Substitutions in a nanobody against a bacterial YgiT-type zinc finger protein

The target was a bacterial YgiT-type zinc finger domain-containing protein, possibly a single domain of it.

Target sequence: MKCFTCGGTMEPAQTTFFSQLKNCILIVKNVPCSKCCQCGEEYFDGNTVDRLEDLMQTAENLASELLIIEYNNNAAA

Starting nanobody (VHH, 125 residues): QVQLVETGGGLVQPGGSLRLSCTASGFIFSESMMNWVRQAPGKGLEWLSGIRGRRGYTYYADSVKGRFTISRDNAKNTLYLQMNSLQPDDTAVYFCAKVILIRDGYHYRYAPDIWGQGTQVTVSS

The two are predicted to dock like this:
């Protein structure tokens, strides 16, 4: 797959996803993506987006102002 | 080997209905975000509708809301567009597309990464 912006090669990677929610800052570590080796653009597939949205909804229901978790739910901040 | 194939296009009279199908292969369809897009003769691409994978939420452009219905059958790896109350200005090539989320620095956008070949829909007397 080639990067839509710069034409660089896309490779499998893991990245940190950040989201500022209504009552919480959520940081999700080790999120699977494809990353452009040249410009750094990151692509997320539908399964990953759905899981991130589930994590965001869960984080919104907790009484934490900052939550740092693993994408695979193996650790919590 | 990744492929999207649209079928179900054809000639229909004004006020008629058609159901388009888009069969997916080479990726996990049930987890994919999918769009329908059309291109009328001499015009640019027009986004029509989208559907989320697991959540199943649907979205429509104002131009087709109430007339078109997007749906999916994950067991058959098939995306559908039910088109009712068709008018001559709905004449176009209709495409399905697989959609991804793109992050560039701190900005996010959705974009198609895989397109079908399209199916012709003609609405004429």
């Amino acid at each position: 797959m080639k990067c839509f912006t710069c034409g660089g090669t896309m490779e499998p990677a893991q990245t940190t996803f950040f989201s500022q929610l209504k009552n919480c800052i959520l940081i999700v570590k080790n999120v699977p993506c494809s990353k452009c080796c040249q410009c750094g653009e990151e692509y997320f597939d539908g399964n990953t987006v759905d899981r991130l949205e589930d994590l965001m909804q869960t984080a919104e229901n907790l009484a934490s102002e900052l939550l740092i978790i693993e994408y695979n739910n193996n650790a919590a901040a | 080997q990744v492929q999207l194939v649209e079928t179900g296009g054809g000639l229909v009279q004004p006020g008629g209905s058609l159901r388009l199908s888009c069969t997916a292969s080479g990726f996990i369809f049930s987890e994919s975000m999918m769009n329908w897009v059309r291109q009328a003769p001499g015009k640019g691409l027009e986004w029509l509708s989208g559907i989320r994978g697991r959540r199943g939420y649907t979205y429509y452009a104002d131009s087709v809301k109430g007339r078109f219905t997007i749906s999916r059958d994950n067991a058959k790896n098939t995306l559908y567009l039910q088109m009712n109350s068709l008018q001559p200005d709905d004449t176009a090539v209709y495409f399905c597309a697989k959609v991804i989320l793109i992050r560039d620095g701190y900005h996010y956008r959705y974009a198609p990464d895989i397109w079908g070949q399209g199916t012709q829909v003609t609405v004429s007397s």

The site on the target combined strands, carrying T15 to F18 and E41 to F44, with a helix running through G46, N47, V49, D50, E53 and D54. It was rich in acidic and aromatic side chains. The nanobody's CDR3 lay along the strands, while CDR1 and CDR2 faced the helix. Numbering is sequential along each chain and follows no antibody scheme.

All structures and binding effects here were computed, and none was measured in an experiment. Each step was made from, and compared with, the best design so far, called the baseline.

1. L101Y and Y108H changed CDR3. L101 had made a backbone hydrogen bond with target F44 and rested against F44 and V49, while Y108 had touched target F17. The predicted takeaway was that binding deteriorated sharply. The model could not place the variant reliably. Tyrosine may have been too bulky at 101, but the substitutions were not tested separately.

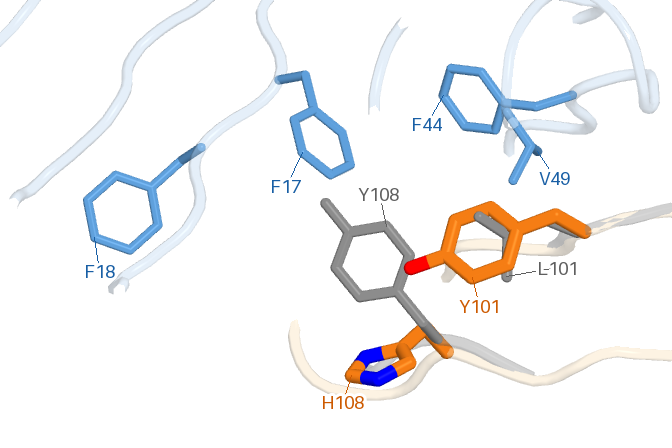
L101Y and Y108H, with old side chains in gray, new ones in orange, and target F17, F18, F44 and V49 in blue. In every panel, a dashed line is a polar contact in that particular model; some don't hold up in repeat predictions, and the text doesn't count them.

2. E31R, R52K and R54K altered the loops facing the helix. E31 had contacted target N47, R52 had formed a salt bridge with target E53, and R54 had engaged target D50 and D54. Judged against the baseline, the variant's modelled hold was looser. R31 and K52 preserved the old contacts, but K54 kept only its backbone bond to target D50, and binder R55 lost its bridge to target E53. Lysine perhaps could not reproduce arginine's reach and bonding geometry.

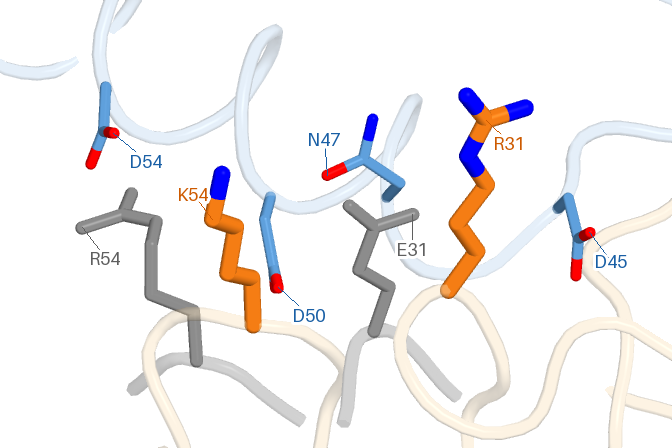
E31R and R54K beside target D45, N47, D50 and D54.

3. R55H and R103H replaced arginines with histidines. R55 had bridged to target E53 and D54, and R103 had bonded to target T15, T16 and E42. The bottom line was improved predicted binding, and the pair entered the baseline. H55 leaned on target D50, while H103 held target E42 through backbone and side-chain hydrogen bonds. Salt bridges were lost, so these contacts did not readily explain the gain.

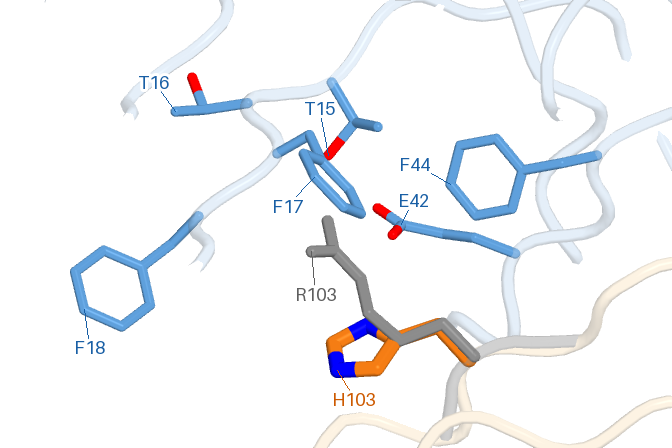
R103H beside target T15, T16, E42 and F44.

4. K98Q and D104V each removed a charge from CDR3. K98 had formed a salt bridge with target D45, and D104 had lain against target E41. The variant's computed grip loosened greatly. No dependable arrangement of the complex emerged. Losing the charge pair at 98 was a plausible cause, though the valine could also have contributed.

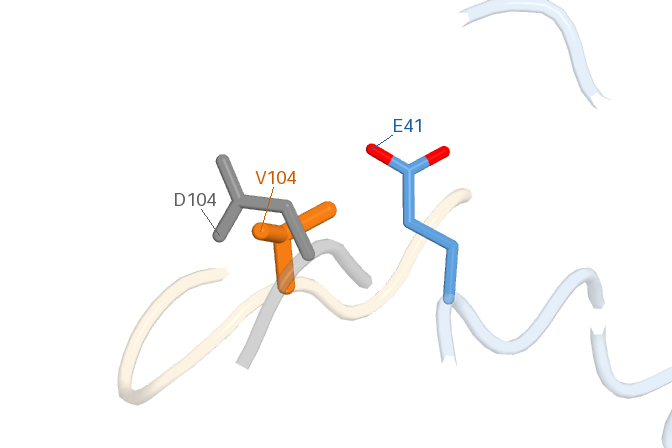
D104V beside target E41.

5. E31F, H103R and D113F were combined. E31 had contacted target N47, H103 had bonded to target E42, and D113 had touched target M1 and F4. The takeaway from the model was a steep deterioration in binding. R103 recovered its bonds to target T15 and T16 and its bridge to E42. However, F31 lacked the backbone bond to target N47, and F113 touched only target F4. Those losses may have outweighed the added contacts.

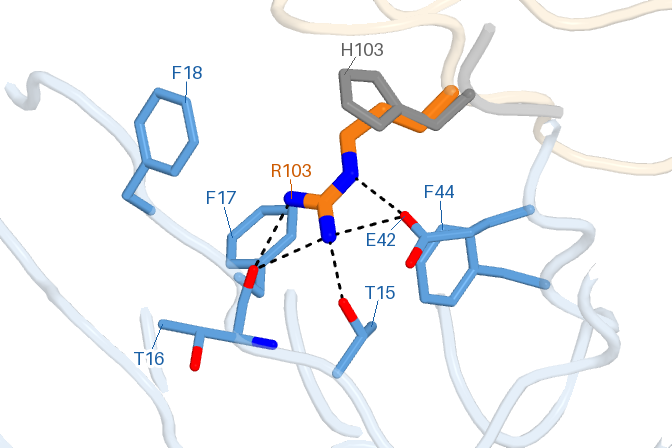
H103R among target T15, T16, E42 and F44.

6. I100L and Y108L put leucines into CDR3. I100 had rested on target Y43, and Y108 on target F17 and F44. Relative to the baseline, the predicted hold was far looser. The binding geometry was too uncertain to read contacts from. Since leucine is also hydrophobic, the result suggested that shape mattered at one or both positions.

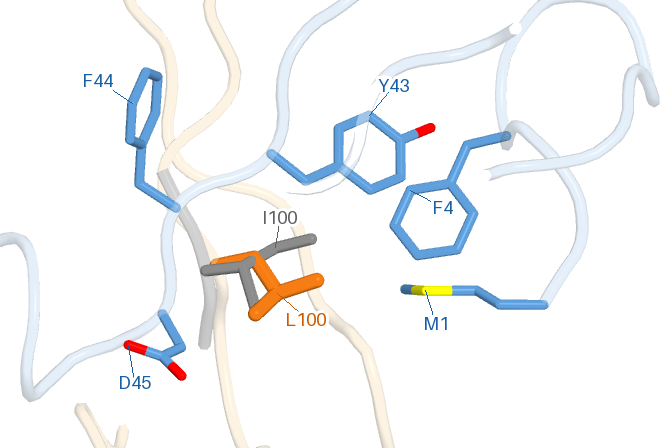
I100L near target F4, Y43 and F44.

7. M33Q and R52Y changed residues over the helix. M33 had covered target G46 and V49, and R52 had bridged to target D50 and E53. The computed bottom line was much poorer binding. The model settled on no trustworthy complex. Glutamine is more polar than methionine and tyrosine lacks arginine's charge, so either could have been a poor match.

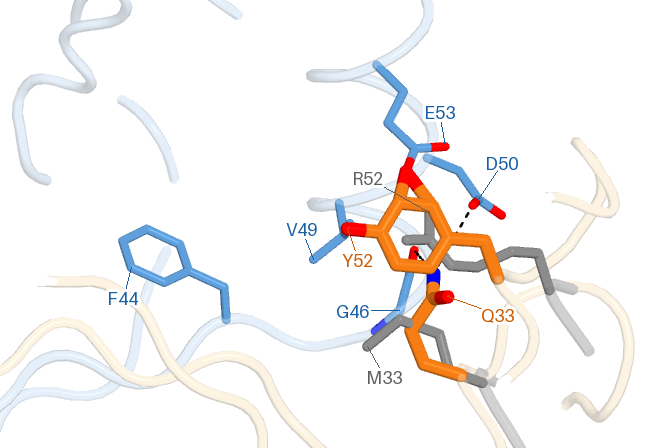
M33Q and R52Y facing target G46, V49, D50 and E53.

8. I100T and Y108N introduced smaller, polar side chains. I100 had contacted target Y43, and Y108 had contacted target F17 and F44. The grip was predicted to loosen drastically. Again the nanobody could not be positioned with confidence. Together with step 6, this suggested that the target's aromatic rings preferred the original residue at one or both positions.

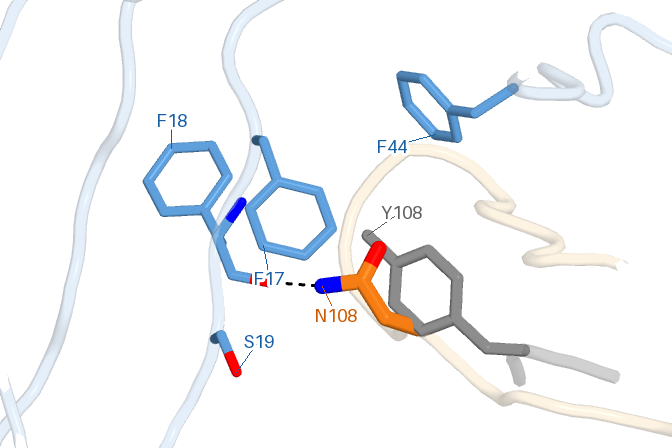
Y108N near target F17, F18, S19 and F44.

9. R54F and Y108M spanned CDR2 and CDR3. R54 had contacted target D50 and bridged to D54, while Y108 had lain against target F17 and F44. The takeaway was that modelled binding deteriorated. F54 stayed on target D50 but could form no salt bridge, and M108 reached only target F17. Either loss might have accounted for the decline.

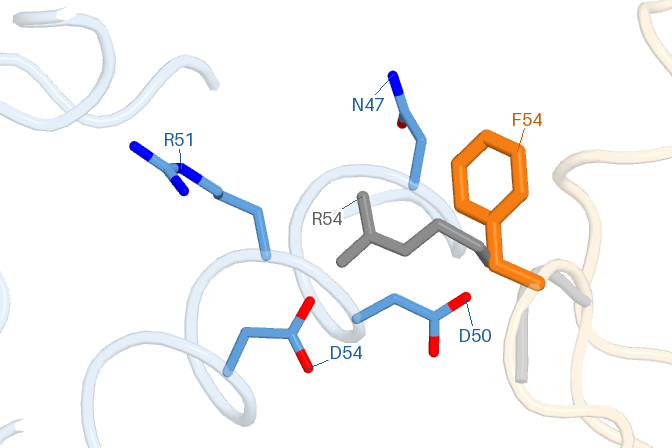
R54F beside target N47, D50, R51 and D54.

10. E31F, G53A and R54S were made together. E31 had contacted target N47, G53 had only grazed target D50, and R54 had engaged target D50 and D54. Compared with the baseline, the predicted hold was firmer, and all three were carried forward. F31 made backbone bonds with target G46 and N47. A53 sat against target G46 and bonded through its backbone to D50. S54 stayed on target D50, without the bridge to D54. A closer backbone fit to the helix was a likely reason, although no single substitution could be credited.

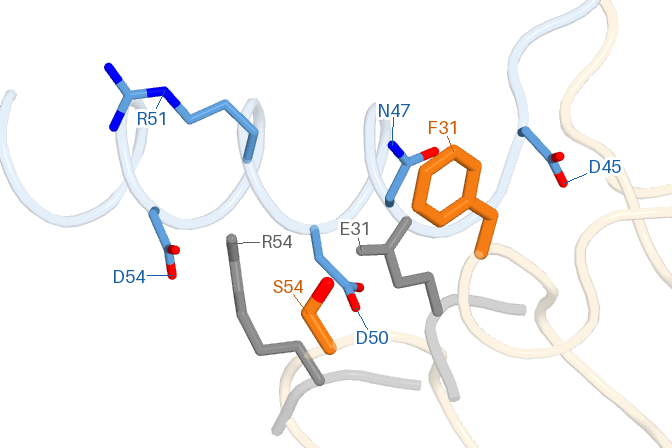
E31F and R54S near target N47, D50 and D54.

11. I100F, I102K and R109Y all lay in CDR3. I100 had touched target Y43, I102 had nestled among target F4, E41 and Y43, and R109 had brushed target E41. The bottom line was far poorer predicted binding. F100 added contact with target F4. K102 left that ring, gaining a hydrogen bond to target T5 and a bridge to E41, and Y109 found no lasting partner. The new polar bonds may not have repaid the cost of placing a charge in a partly hydrophobic patch.

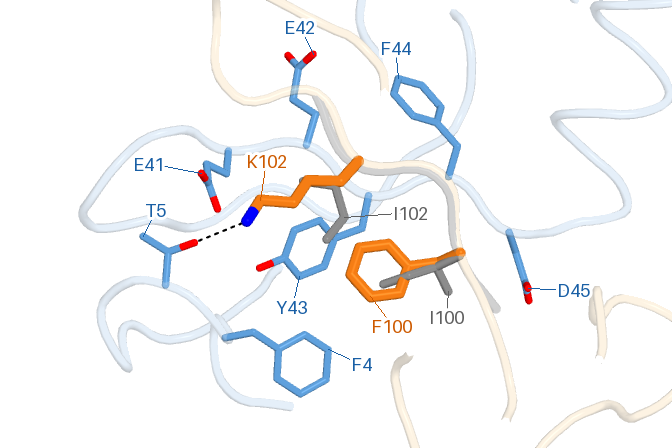
I102K and I100F among target F4, T5, E41 and Y43.

12. H103R and D104H changed adjacent residues. H103 had bonded to target E42, and D104 had sat close to the like-charged target E41. The modelled grip tightened, and this variant became the baseline. R103 bonded to target T15 and T16, bridged to E42 and touched F44. H104 lay against target C39 and hydrogen-bonded to E41. Relief of charge repulsion probably helped. The arginine's share was unclear, because step 3 had gained while removing it and step 5 had lost while restoring it.

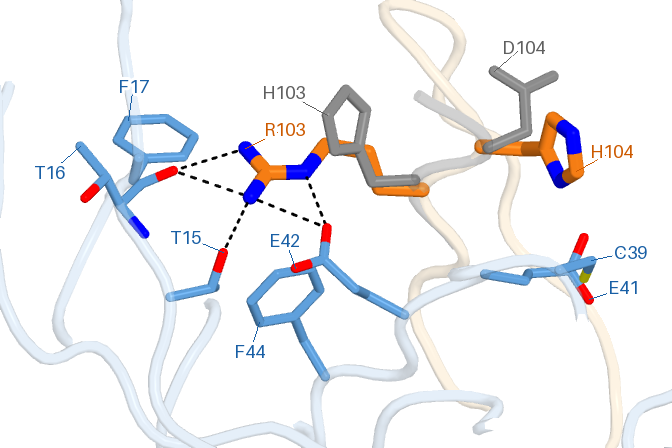
H103R and D104H beside target T15, T16, C39, E41 and E42.

13. S54R, I100R and R109H came next. S54 had bonded to target D50, I100 had rested on target Y43, and R109 had skimmed target T5 and E41. The takeaway was a severe deterioration in predicted binding. No reliable bound structure was obtained. Earlier baselines had accommodated R54, so a charge at the hydrophobic position 100 seemed the likelier cause.

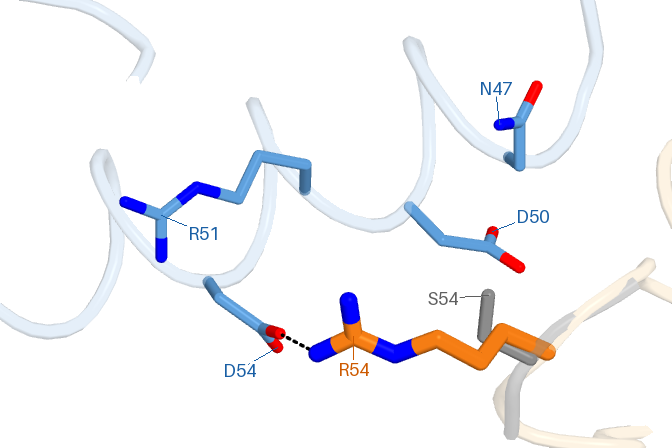
S54R near target N47, D50, R51 and D54.

14. R103Q and Y110R moved a positive charge along CDR3. R103 had engaged target T15, T16, E42 and F44, whereas Y110 had scarcely reached target V49 and E53. Against the baseline, the computed hold was much looser. Q103 hydrogen-bonded to target T16, F18 and E42 but lost the T15 bond and the salt bridge. R110 bridged to target E53, and neighbouring CDR3 residues gained contacts around target F17 to S19. This mix of gains and losses did not explain so large a drop.

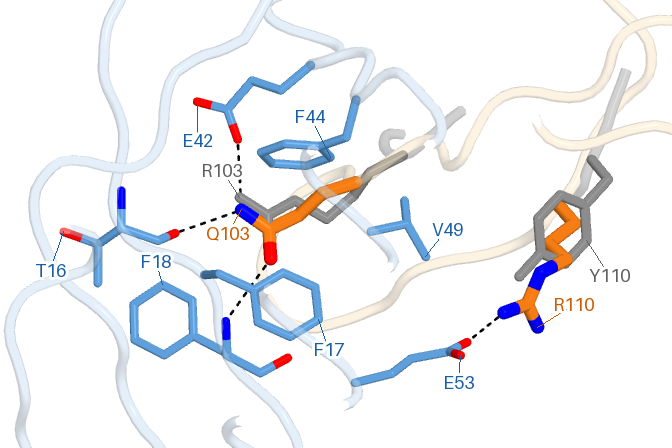
R103Q and Y110R with target T16, F18, E42 and E53.

15. F31R, S54K and I102T touched every CDR. F31 had bonded to the backbone of target G46 and N47, S54 had bonded to target D50, and I102 had contacted target F4, E41 and Y43. The bottom line from the model was much poorer binding. R31 kept the backbone bonds, but K54 lacked serine's side-chain bond to target D50, and binder R52 and A53 also lost bonds to that aspartate. T102 touched only target Y43. Thinner packing and a disturbed network around the aspartate were both plausible causes.

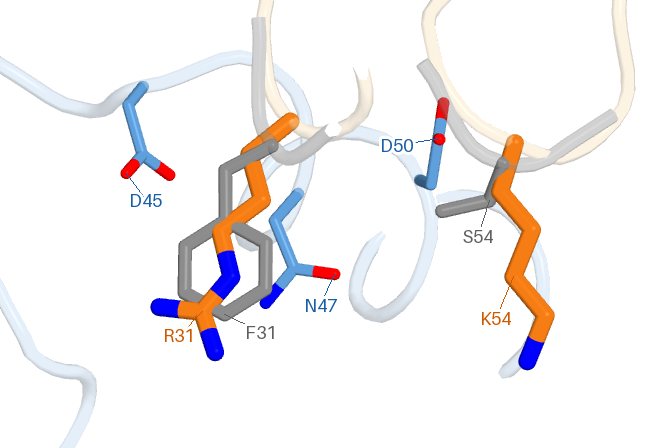
F31R and S54K beside target D45, N47 and D50.

16. F31N, R52H and K98L were applied together. F31 had contacted target G46 and N47, R52 had bridged to target D50 and E53, and K98 to target D45. The predicted grip loosened markedly. N31 preserved the old contacts, H52 hydrogen-bonded to target D50 without a salt bridge, and L98 had no stable contact. The missing charge pairs were the likely cause, consistent with steps 4 and 7.

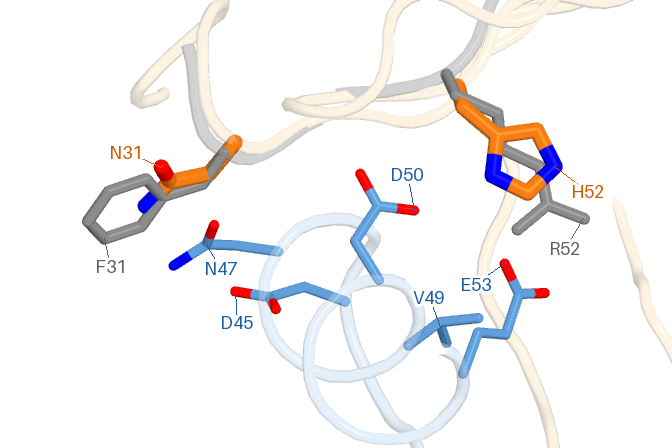
F31N and R52H near target N47, D50 and E53.

17. F31N and S54Q introduced amides. F31 had bonded to target G46 and N47, and S54 to target D50. The takeaway was that predicted binding held about steady, and the baseline stayed unchanged. N31 kept the backbone bonds. Q54 lost the side-chain bond to target D50 but reached N47, while binder H55 gained a backbone bond to target D50 as binder A53 lost one. The aromatic ring at 31 therefore appeared dispensable, which pointed to the other substitutions in step 16.

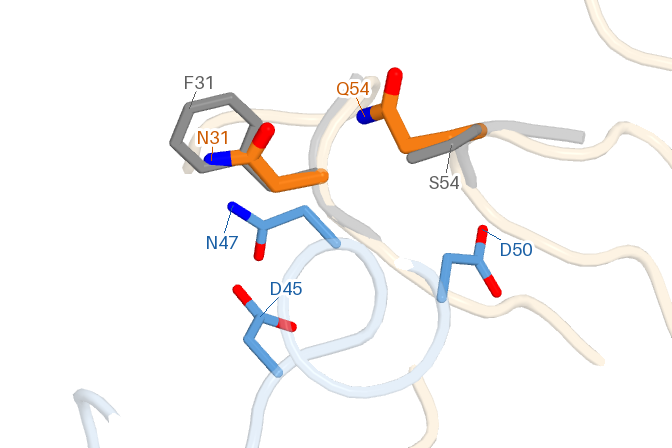
F31N and S54Q beside target D45, N47 and D50.

18. H55G and H104D replaced histidines. H55 had touched target D50 and bonded to D54, while H104 had touched target C39 and bonded to E41. Judged against the baseline, the modelled hold was far looser. G55 made no persistent contact, and D104 again placed an acid beside target E41, although binder R109 gained a bridge to that glutamate. Renewed repulsion and a more flexible CDR2 could both have contributed.

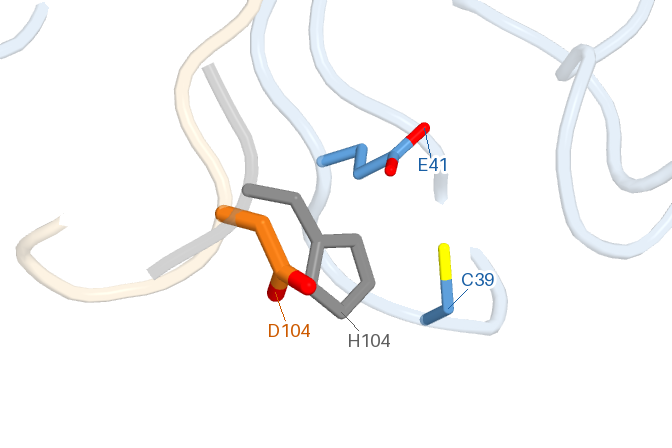
H104D next to target C39 and E41.

19. A53H and L101M changed CDR2 and CDR3. A53 had contacted target G46 and D50, and L101 had bonded to the backbone of target F44 and touched V49. The bottom line was much poorer computed binding. Both new residues kept those contacts, with H53 also reaching target N47 and M101 lying against target F44. Elsewhere, binder S54 and H55 lost packing with target D50, and binder R103 with target F44. The longer side chains may have displaced their neighbours.

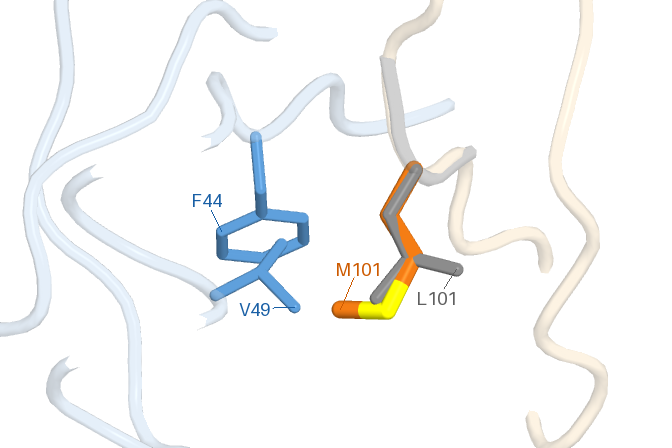
L101M beside target F44 and V49.

The best design overall came from step 12 and was predicted to bind far better than the start. It carried E31F, G53A, R54S, R55H and D104H, with position 103 back at its original arginine, and its interface was modelled with confidence.

Final sequence: QVQLVETGGGLVQPGGSLRLSCTASGFIFSFSMMNWVRQAPGKGLEWLSGIRASHGYTYYADSVKGRFTISRDNAKNTLYLQMNSLQPDDTAVYFCAKVILIRHGYHYRYAPDIWGQGTQVTVSS

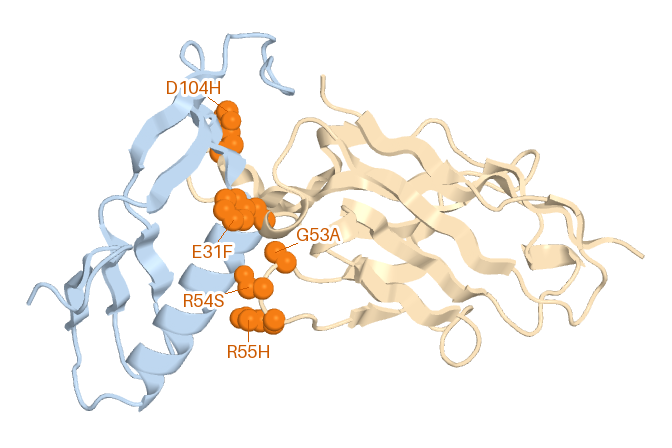
The whole final complex, with the target in pale blue, the binder in pale orange and side chains that differ from the start as orange spheres.

The predictions favored a CDR3 that paired its backbone with the target strand, through binder L101 to target F44 and binder R103 to target E42. Around that pairing they favored the original hydrophobic side chains: I100 and I102 against target Y43, L101 against target V49, and Y108 against target F17. Every variant that altered one of these fared worse, although always with other substitutions present.

Positive charge was favored at particular places, with binder K98 opposite target D45 and binder R52 opposite target D50 and E53. Position 103 appeared in improved designs as either arginine or histidine. Elsewhere the acidic surface was well served by small or hydrogen-bonding binder residues: alanine at 53, serine or glutamine at 54, and histidine at 55 and 104. Position 31 seemed to work largely through its backbone and accepted phenylalanine or asparagine.

The predictions argued against an acid next to target E41, polar or charged residues at binder positions 100 and 102, removal of the charges at 52 and 98, and larger side chains at 53 and 101. Added contacts alone were a poor guide, since several variants gained them and were still predicted to bind much more weakly.